# A minibinder for a Thioalkalivibrio anti-sigma-factor antagonist

A phenylalanine on the target, cupped by the binder's strand, loop and helix side chains, is the landmark of this site. The target is an anti-sigma-factor antagonist from Thioalkalivibrio, or possibly one domain of it, and the binder has 64 residues. All structures and binding changes here are computed, not measured.

Target sequence: MLEGATLRFSGPLTFATAPALMARGEELLPRLPPSAALDLSGATRVDSAGIALLVEFWRQRERAGARLVWTAVPEDLRPLLVLYRLEELLGPDPAV

Starting binder: MKSIEEIAFELAELFGWEVFYDEDGDVAYVFRDPNGNVADEGKVKDLSPENIKFLEKLYERFLQ

Swaps are always in the binder, and each design is compared with its parent, the best design so far. Both chains have a Phe15.

## The interface rim and the second helix

Design 1 swaps glycine 16 to serine and tyrosine 29 to glutamine. Loop residue Gly16 grazes target Tyr84, and strand residue Tyr29 rests against target Phe15. Relative to the parent, predicted binding is about unchanged, and neither swap is kept. Ser16 settles against Tyr84, Gln29 nearly loses Phe15, and binder Asp40 now meets that ring, so gains and losses may cancel.

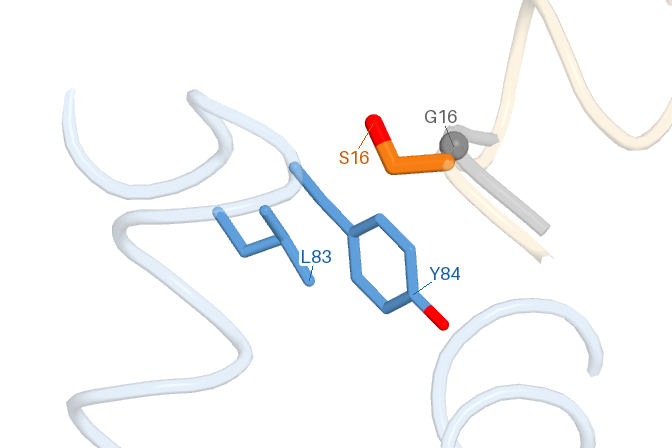
Glycine 16 to serine near target Leu83 and Tyr84, with the old side chain gray, the new one orange and target residues blue. In every panel, a dashed line is a polar contact in that particular model; only those that persist from model to model count as bonds in the text.

Design 2 swaps lysine 57 to tyrosine in the second helix, where the lysine lies against target Met22 and forms a salt bridge with Glu26. Here the swap raises predicted binding, and this design becomes the parent. Tyr57 covers target Met22, Glu26 and Glu56 and hydrogen-bonds to Glu26 and Gln60. A broad ring with a polar tip probably suits this mixed surface better than a flexible charged chain.

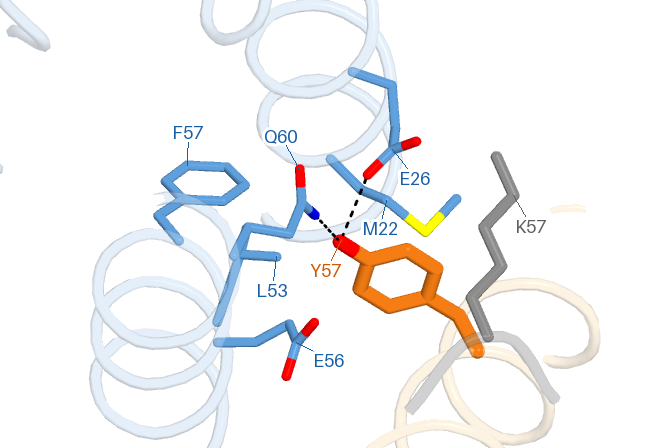
Lysine 57 to tyrosine beside target Met22, Glu26, Glu56 and Gln60.

## Around target Phe15

Design 3 swaps leucine 47 to tyrosine, glutamate 50 to serine and phenylalanine 54 to lysine. Leu47 touches target Phe15, Glu50 touches Pro19, and Phe54 spans Phe15, Ala18, Met22, Ala49 and Leu53. Introduced into the parent, the swaps produce a large predicted loss and are dropped. The model finds no reliable binding arrangement. Placing a charge in Phe54's nonpolar pocket is a plausible cause, though it is not tested alone.

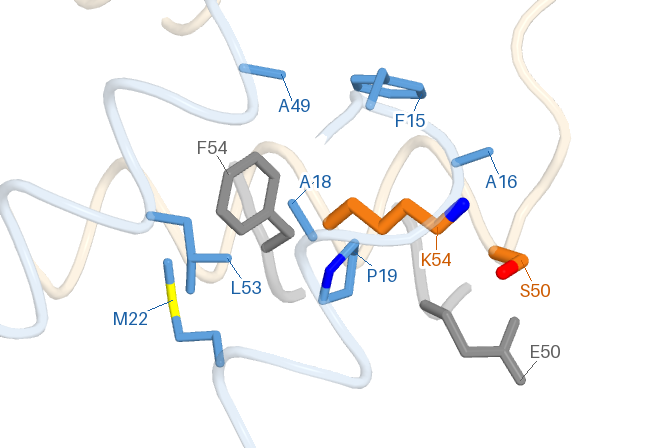
Phenylalanine 54 to lysine and glutamate 50 to serine, with target Phe15, Pro19, Met22 and Leu53.

Design 4 swaps alanine 39 to leucine and asparagine 51 to arginine. Ala39, on the third strand, has no consistent target contact, while Asn51 touches target Phe15 and hydrogen-bonds to its backbone. Predicted binding improves over the parent, and both swaps carry forward. Leu39 reaches target Arg45, and Arg51 lies along Phe15 and Ala16 without that hydrogen bond. Either longer side chain could help by covering more surface.

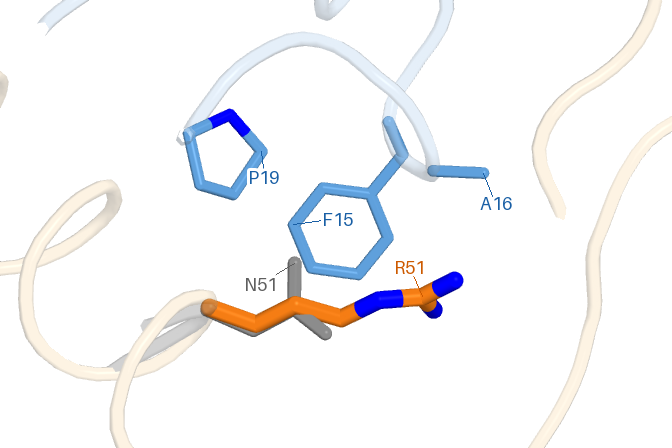
Asparagine 51 to arginine near target Phe15, Ala16 and Pro19.

Design 5 swaps leucine 47 to phenylalanine, in a loop that contacts target Phe15. Here the swap sharply lowers predicted binding, and leucine stays. Phe47 still meets Phe15, while binder Pro34 loses target Leu80. These contacts hardly explain so large a drop, though a ring may be too bulky for this spot.

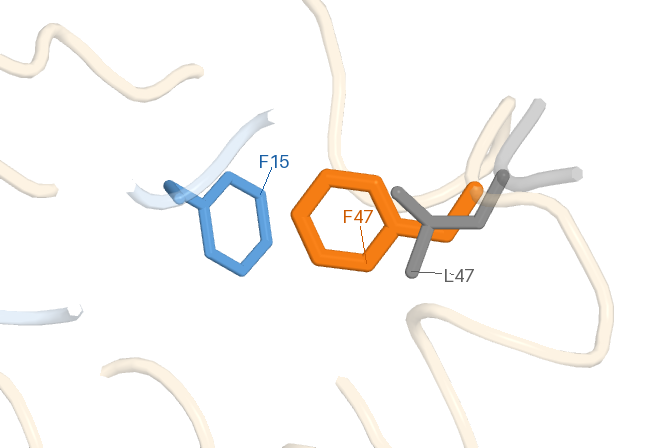
Leucine 47 to phenylalanine beside target Phe15.

Design 6 swaps arginine 51 to isoleucine, replacing the side chain that lies along target Phe15 and Ala16. In the parent, this produces a large loss in predicted binding and is discarded. The binder can no longer be placed with confidence. Asparagine and arginine both fit here, so the position may need a polar end, or may not tolerate branching so close to the helix backbone.

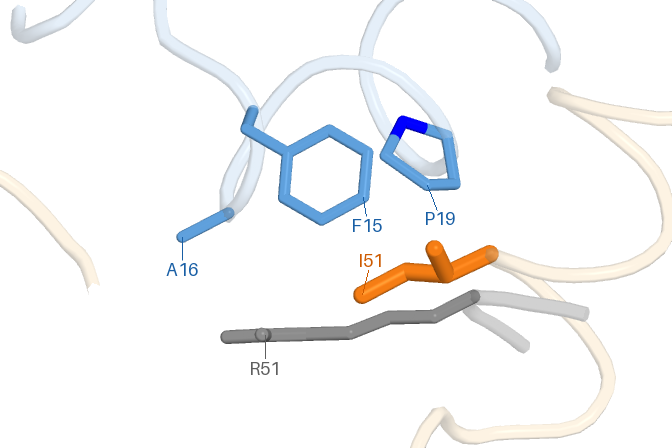
Arginine 51 to isoleucine near target Phe15, Ala16 and Pro19.

## The binder's loop, sheet and helix end

Design 7 swaps proline 34 to isoleucine, glutamate 50 to glycine and arginine 51 back to asparagine. Pro34 touches target Asp76 and Leu80, Glu50 touches Pro19, and Arg51 touches Phe15 and Ala16. Relative to the parent, predicted binding improves, making this the new parent.

Ile34 adds target Pro79, Gly50 only skims Pro19, and Asn51 regains its hydrogen bond. Elsewhere, binder Phe15 reaches target Leu86, binder Phe62 reaches Leu89, and a backbone hydrogen bond links binder Glu13 with target Arg85. Some contacts fade, including binder Leu39 with target Arg45. Better nonpolar coverage may explain the gain, but no single swap can be credited.

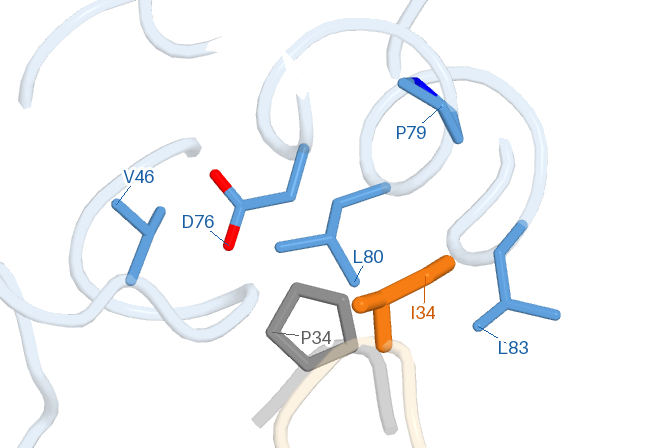
Proline 34 to isoleucine beside target Asp76, Pro79 and Leu80.

Design 8 swaps phenylalanine 31 to tyrosine, leucine 55 to methionine and phenylalanine 62 to isoleucine. Phe31 contacts target Phe15, Asp47 and Ala49, Leu55 contacts Phe15, and Phe62 covers Val55, Glu56, Arg59 and Leu89. Here the swaps greatly lower predicted binding and are not kept. The binder shifts on the target: Met55 retains Phe15, but Tyr31 holds only Asp47, and Ile62 just brushes Ala52 and Glu56. Weaker anchoring at both 31 and 62 is a likely explanation.

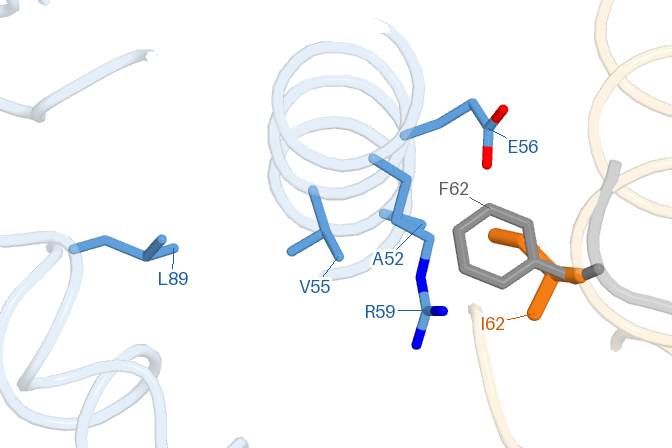
Phenylalanine 62 to isoleucine near target Val55, Glu56, Arg59 and Leu89.

Design 9 swaps arginine 61 to histidine. Arg61 forms salt bridges with target Glu26 and Glu56 and a backbone hydrogen bond with Arg59, but sits near the like-charged Arg63. The swap produces essentially no net change in predicted binding, so the parent stands. His61 hydrogen-bonds to Glu56 and keeps the Arg59 bond. Relief from repulsion may offset the lost salt bridges.

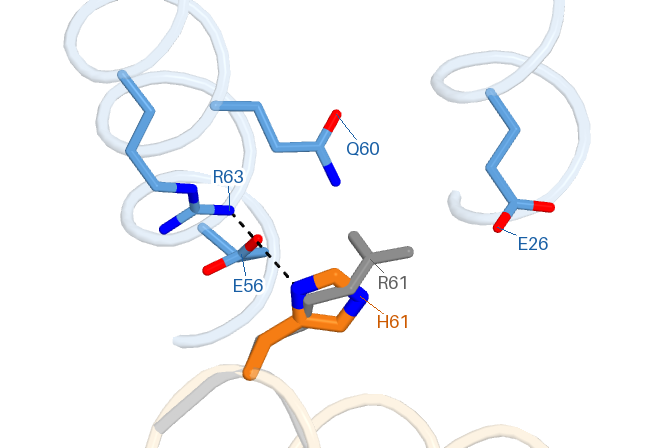
Arginine 61 to histidine among target Glu26, Glu56, Gln60 and Arg63.

## The central face and its flanks

Design 10 swaps phenylalanine 15 to methionine and phenylalanine 54 to leucine. Binder Phe15, in the first helix, touches target Ala52 and Leu86, and Phe54 fills the pocket between target Phe15, Met22 and Leu53. Predicted binding deteriorates severely, and the parent is retained. No dependable model of the complex emerges. Both replacements are hydrophobic, which suggests that ring size or shape matters at one or both positions.

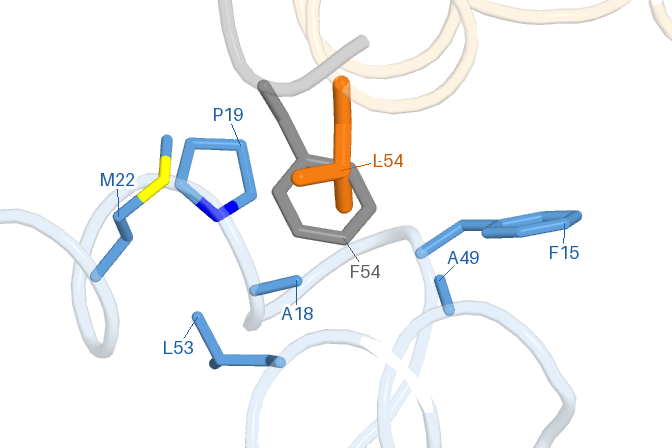
Phenylalanine 54 to leucine among target Phe15, Ala18, Met22, Ala49 and Leu53.

Design 11 swaps leucine 14 to glutamine, leucine 39 to tyrosine and tyrosine 57 to leucine. Leu14 grazes target Tyr84 and Arg85, Leu39 skims Thr14 and the Arg45 to Asp47 loop, and Tyr57 now covers Met22, Glu26, Leu53 and Glu56. Here the swaps lower predicted binding steeply and are set aside. Gln14 stays marginal, while Tyr39 fits against Thr14, Arg45 and Asp47, hydrogen-bonding to the last. Leu57 keeps only Met22, a loss that may outweigh those new contacts.

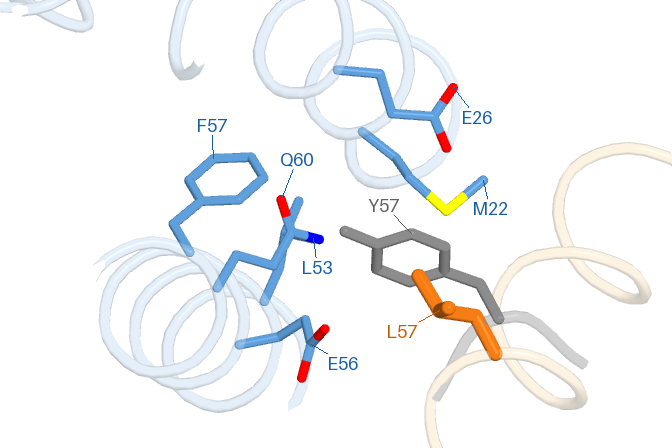
Tyrosine 57 to leucine near target Met22, Glu26, Leu53 and Glu56.

Design 12 swaps tryptophan 17 to tyrosine, phenylalanine 31 to isoleucine and phenylalanine 62 to tryptophan. Trp17 hydrogen-bonds to target Ser48 and rests on Ala49, Phe31 meets Phe15, Asp47 and Ala49, and Phe62 lies over Val55, Glu56, Arg59 and Leu89. Introduced together, they produce a large predicted loss and are dropped. The binder's position becomes uncertain, so new contacts cannot be read. Reshaping several fitted side chains probably spoils the match, with individual shares unknown.

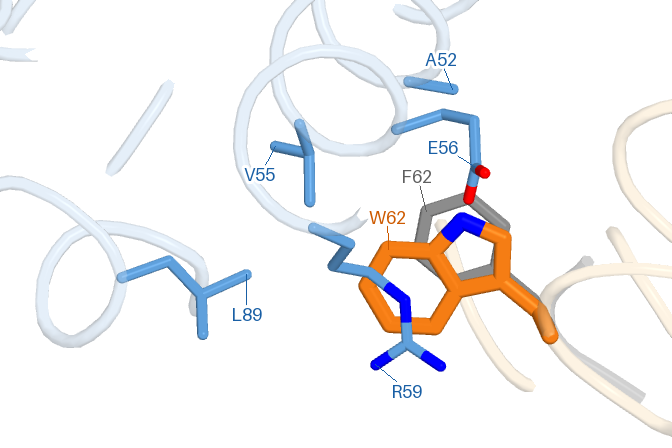
Phenylalanine 62 to tryptophan near target Val55, Glu56, Arg59 and Leu89.

Design 13 swaps phenylalanine 31 to tyrosine and arginine 32 to glutamine. Phe31 sits against target Phe15, Asp47 and Ala49, while Arg32 lightly touches Val46, Asp47 and Tyr84. Relative to the parent, predicted binding deteriorates greatly, and neither swap is kept. Tyr31 has the same partners and Gln32 remains peripheral, though the binder loses contacts with target Arg85, Leu86 and Leu89. The local contacts leave the drop unexplained; burying a hydroxyl or removing a positive charge near Asp47 could contribute.

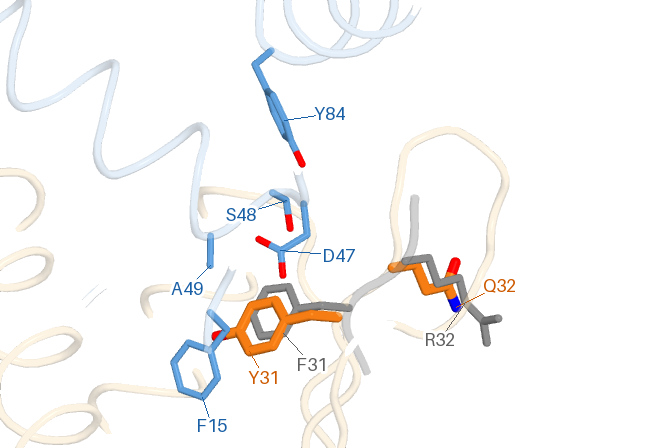
Phenylalanine 31 to tyrosine and arginine 32 to glutamine, near target Phe15, Asp47, Ser48 and Ala49.

## The patches around target Leu80 and Met22

Design 14 swaps glutamate 13 to methionine and isoleucine 34 to glutamate. Glu13 shares a backbone hydrogen bond with target Arg85, and Ile34 covers Asp76, Pro79 and Leu80. Here the swaps lower predicted binding, and the parent stands. Met13 makes no lasting contact, and Glu34 gives up Pro79 and Leu80 while staying beside the like-charged Asp76. Repulsion and lost nonpolar contact probably contribute.

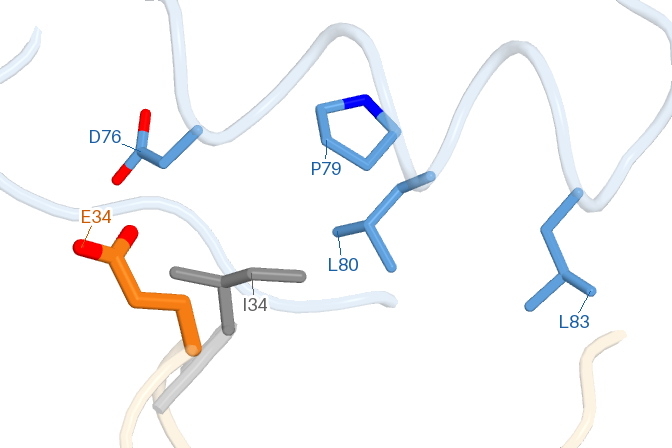
Isoleucine 34 to glutamate beside target Asp76, Pro79 and Leu80.

Design 15 swaps tyrosine 57 back to lysine, removing the ring that spans target Met22, Glu26, Leu53 and Glu56. In the parent, this produces a large predicted loss, so tyrosine stays. Lys57 touches only Met22 and does not recover its original salt bridge, while binder Arg61 also loses its bridge to Glu26. The ring may both cover this patch and steady its neighbors.

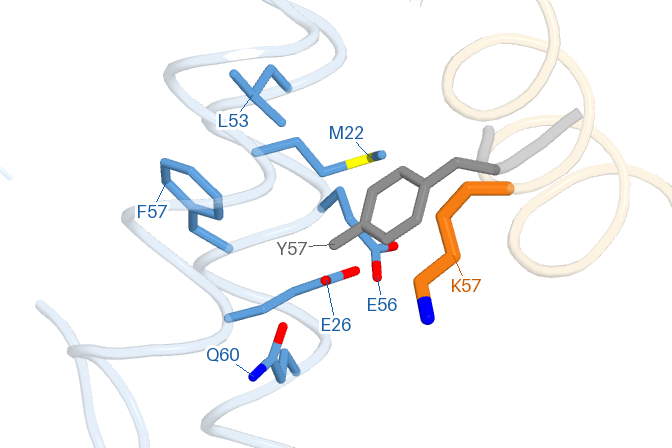
Tyrosine 57 to lysine near target Met22, Glu26, Leu53 and Glu56.

Design 16 swaps tyrosine 57 to methionine on the same patch of target Met22, Glu26, Leu53 and Glu56. Relative to the parent, predicted binding deteriorates, though less than with lysine, and the swap is dropped. Met57 retains Met22 and Glu56 but misses Glu26 and Leu53. A flexible nonpolar chain seems to replace only part of the ring's coverage.

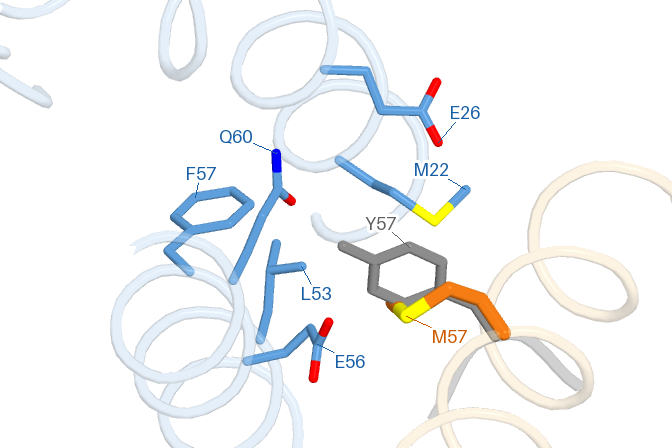
Tyrosine 57 to methionine near target Met22, Glu26, Leu53 and Glu56.

## What the target wants

Design 7 is the best overall, with a confidently modelled interface and far better predicted binding than the start. Its net swaps are proline 34 to isoleucine, alanine 39 to leucine, glutamate 50 to glycine and lysine 57 to tyrosine.

Final binder: MKSIEEIAFELAELFGWEVFYDEDGDVAYVFRDINGNVLDEGKVKDLSPGNIKFLEYLYERFLQ

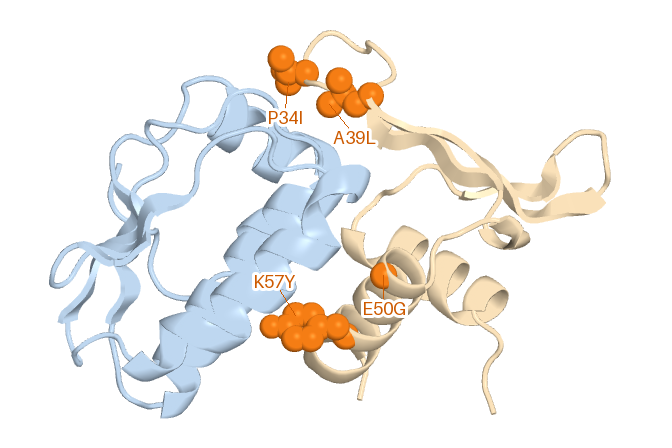
The final complex, with the target pale blue, the binder pale orange and side chains that differ from the start as orange spheres.

The predictions favor enclosing target Phe15 with binder Tyr29, Phe31, Leu47, Phe54 and Leu55, with a polar residue such as Asn51 alongside. They favor tyrosine at binder position 57, across target Met22, Glu26, Leu53 and Glu56, and a nonpolar side chain at 34, facing Pro79 and Leu80. Binder Phe15, Trp17, Phe31, Phe54 and Phe62 appear worth keeping, although each is changed only in combination. Position 61 accepts arginine or histidine.

Single swaps argue against phenylalanine at 47, isoleucine at 51, and lysine or methionine at 57. Combined swaps suggest, less firmly, avoiding a charge at 54, tyrosine at 31 and an acidic side chain next to target Asp76.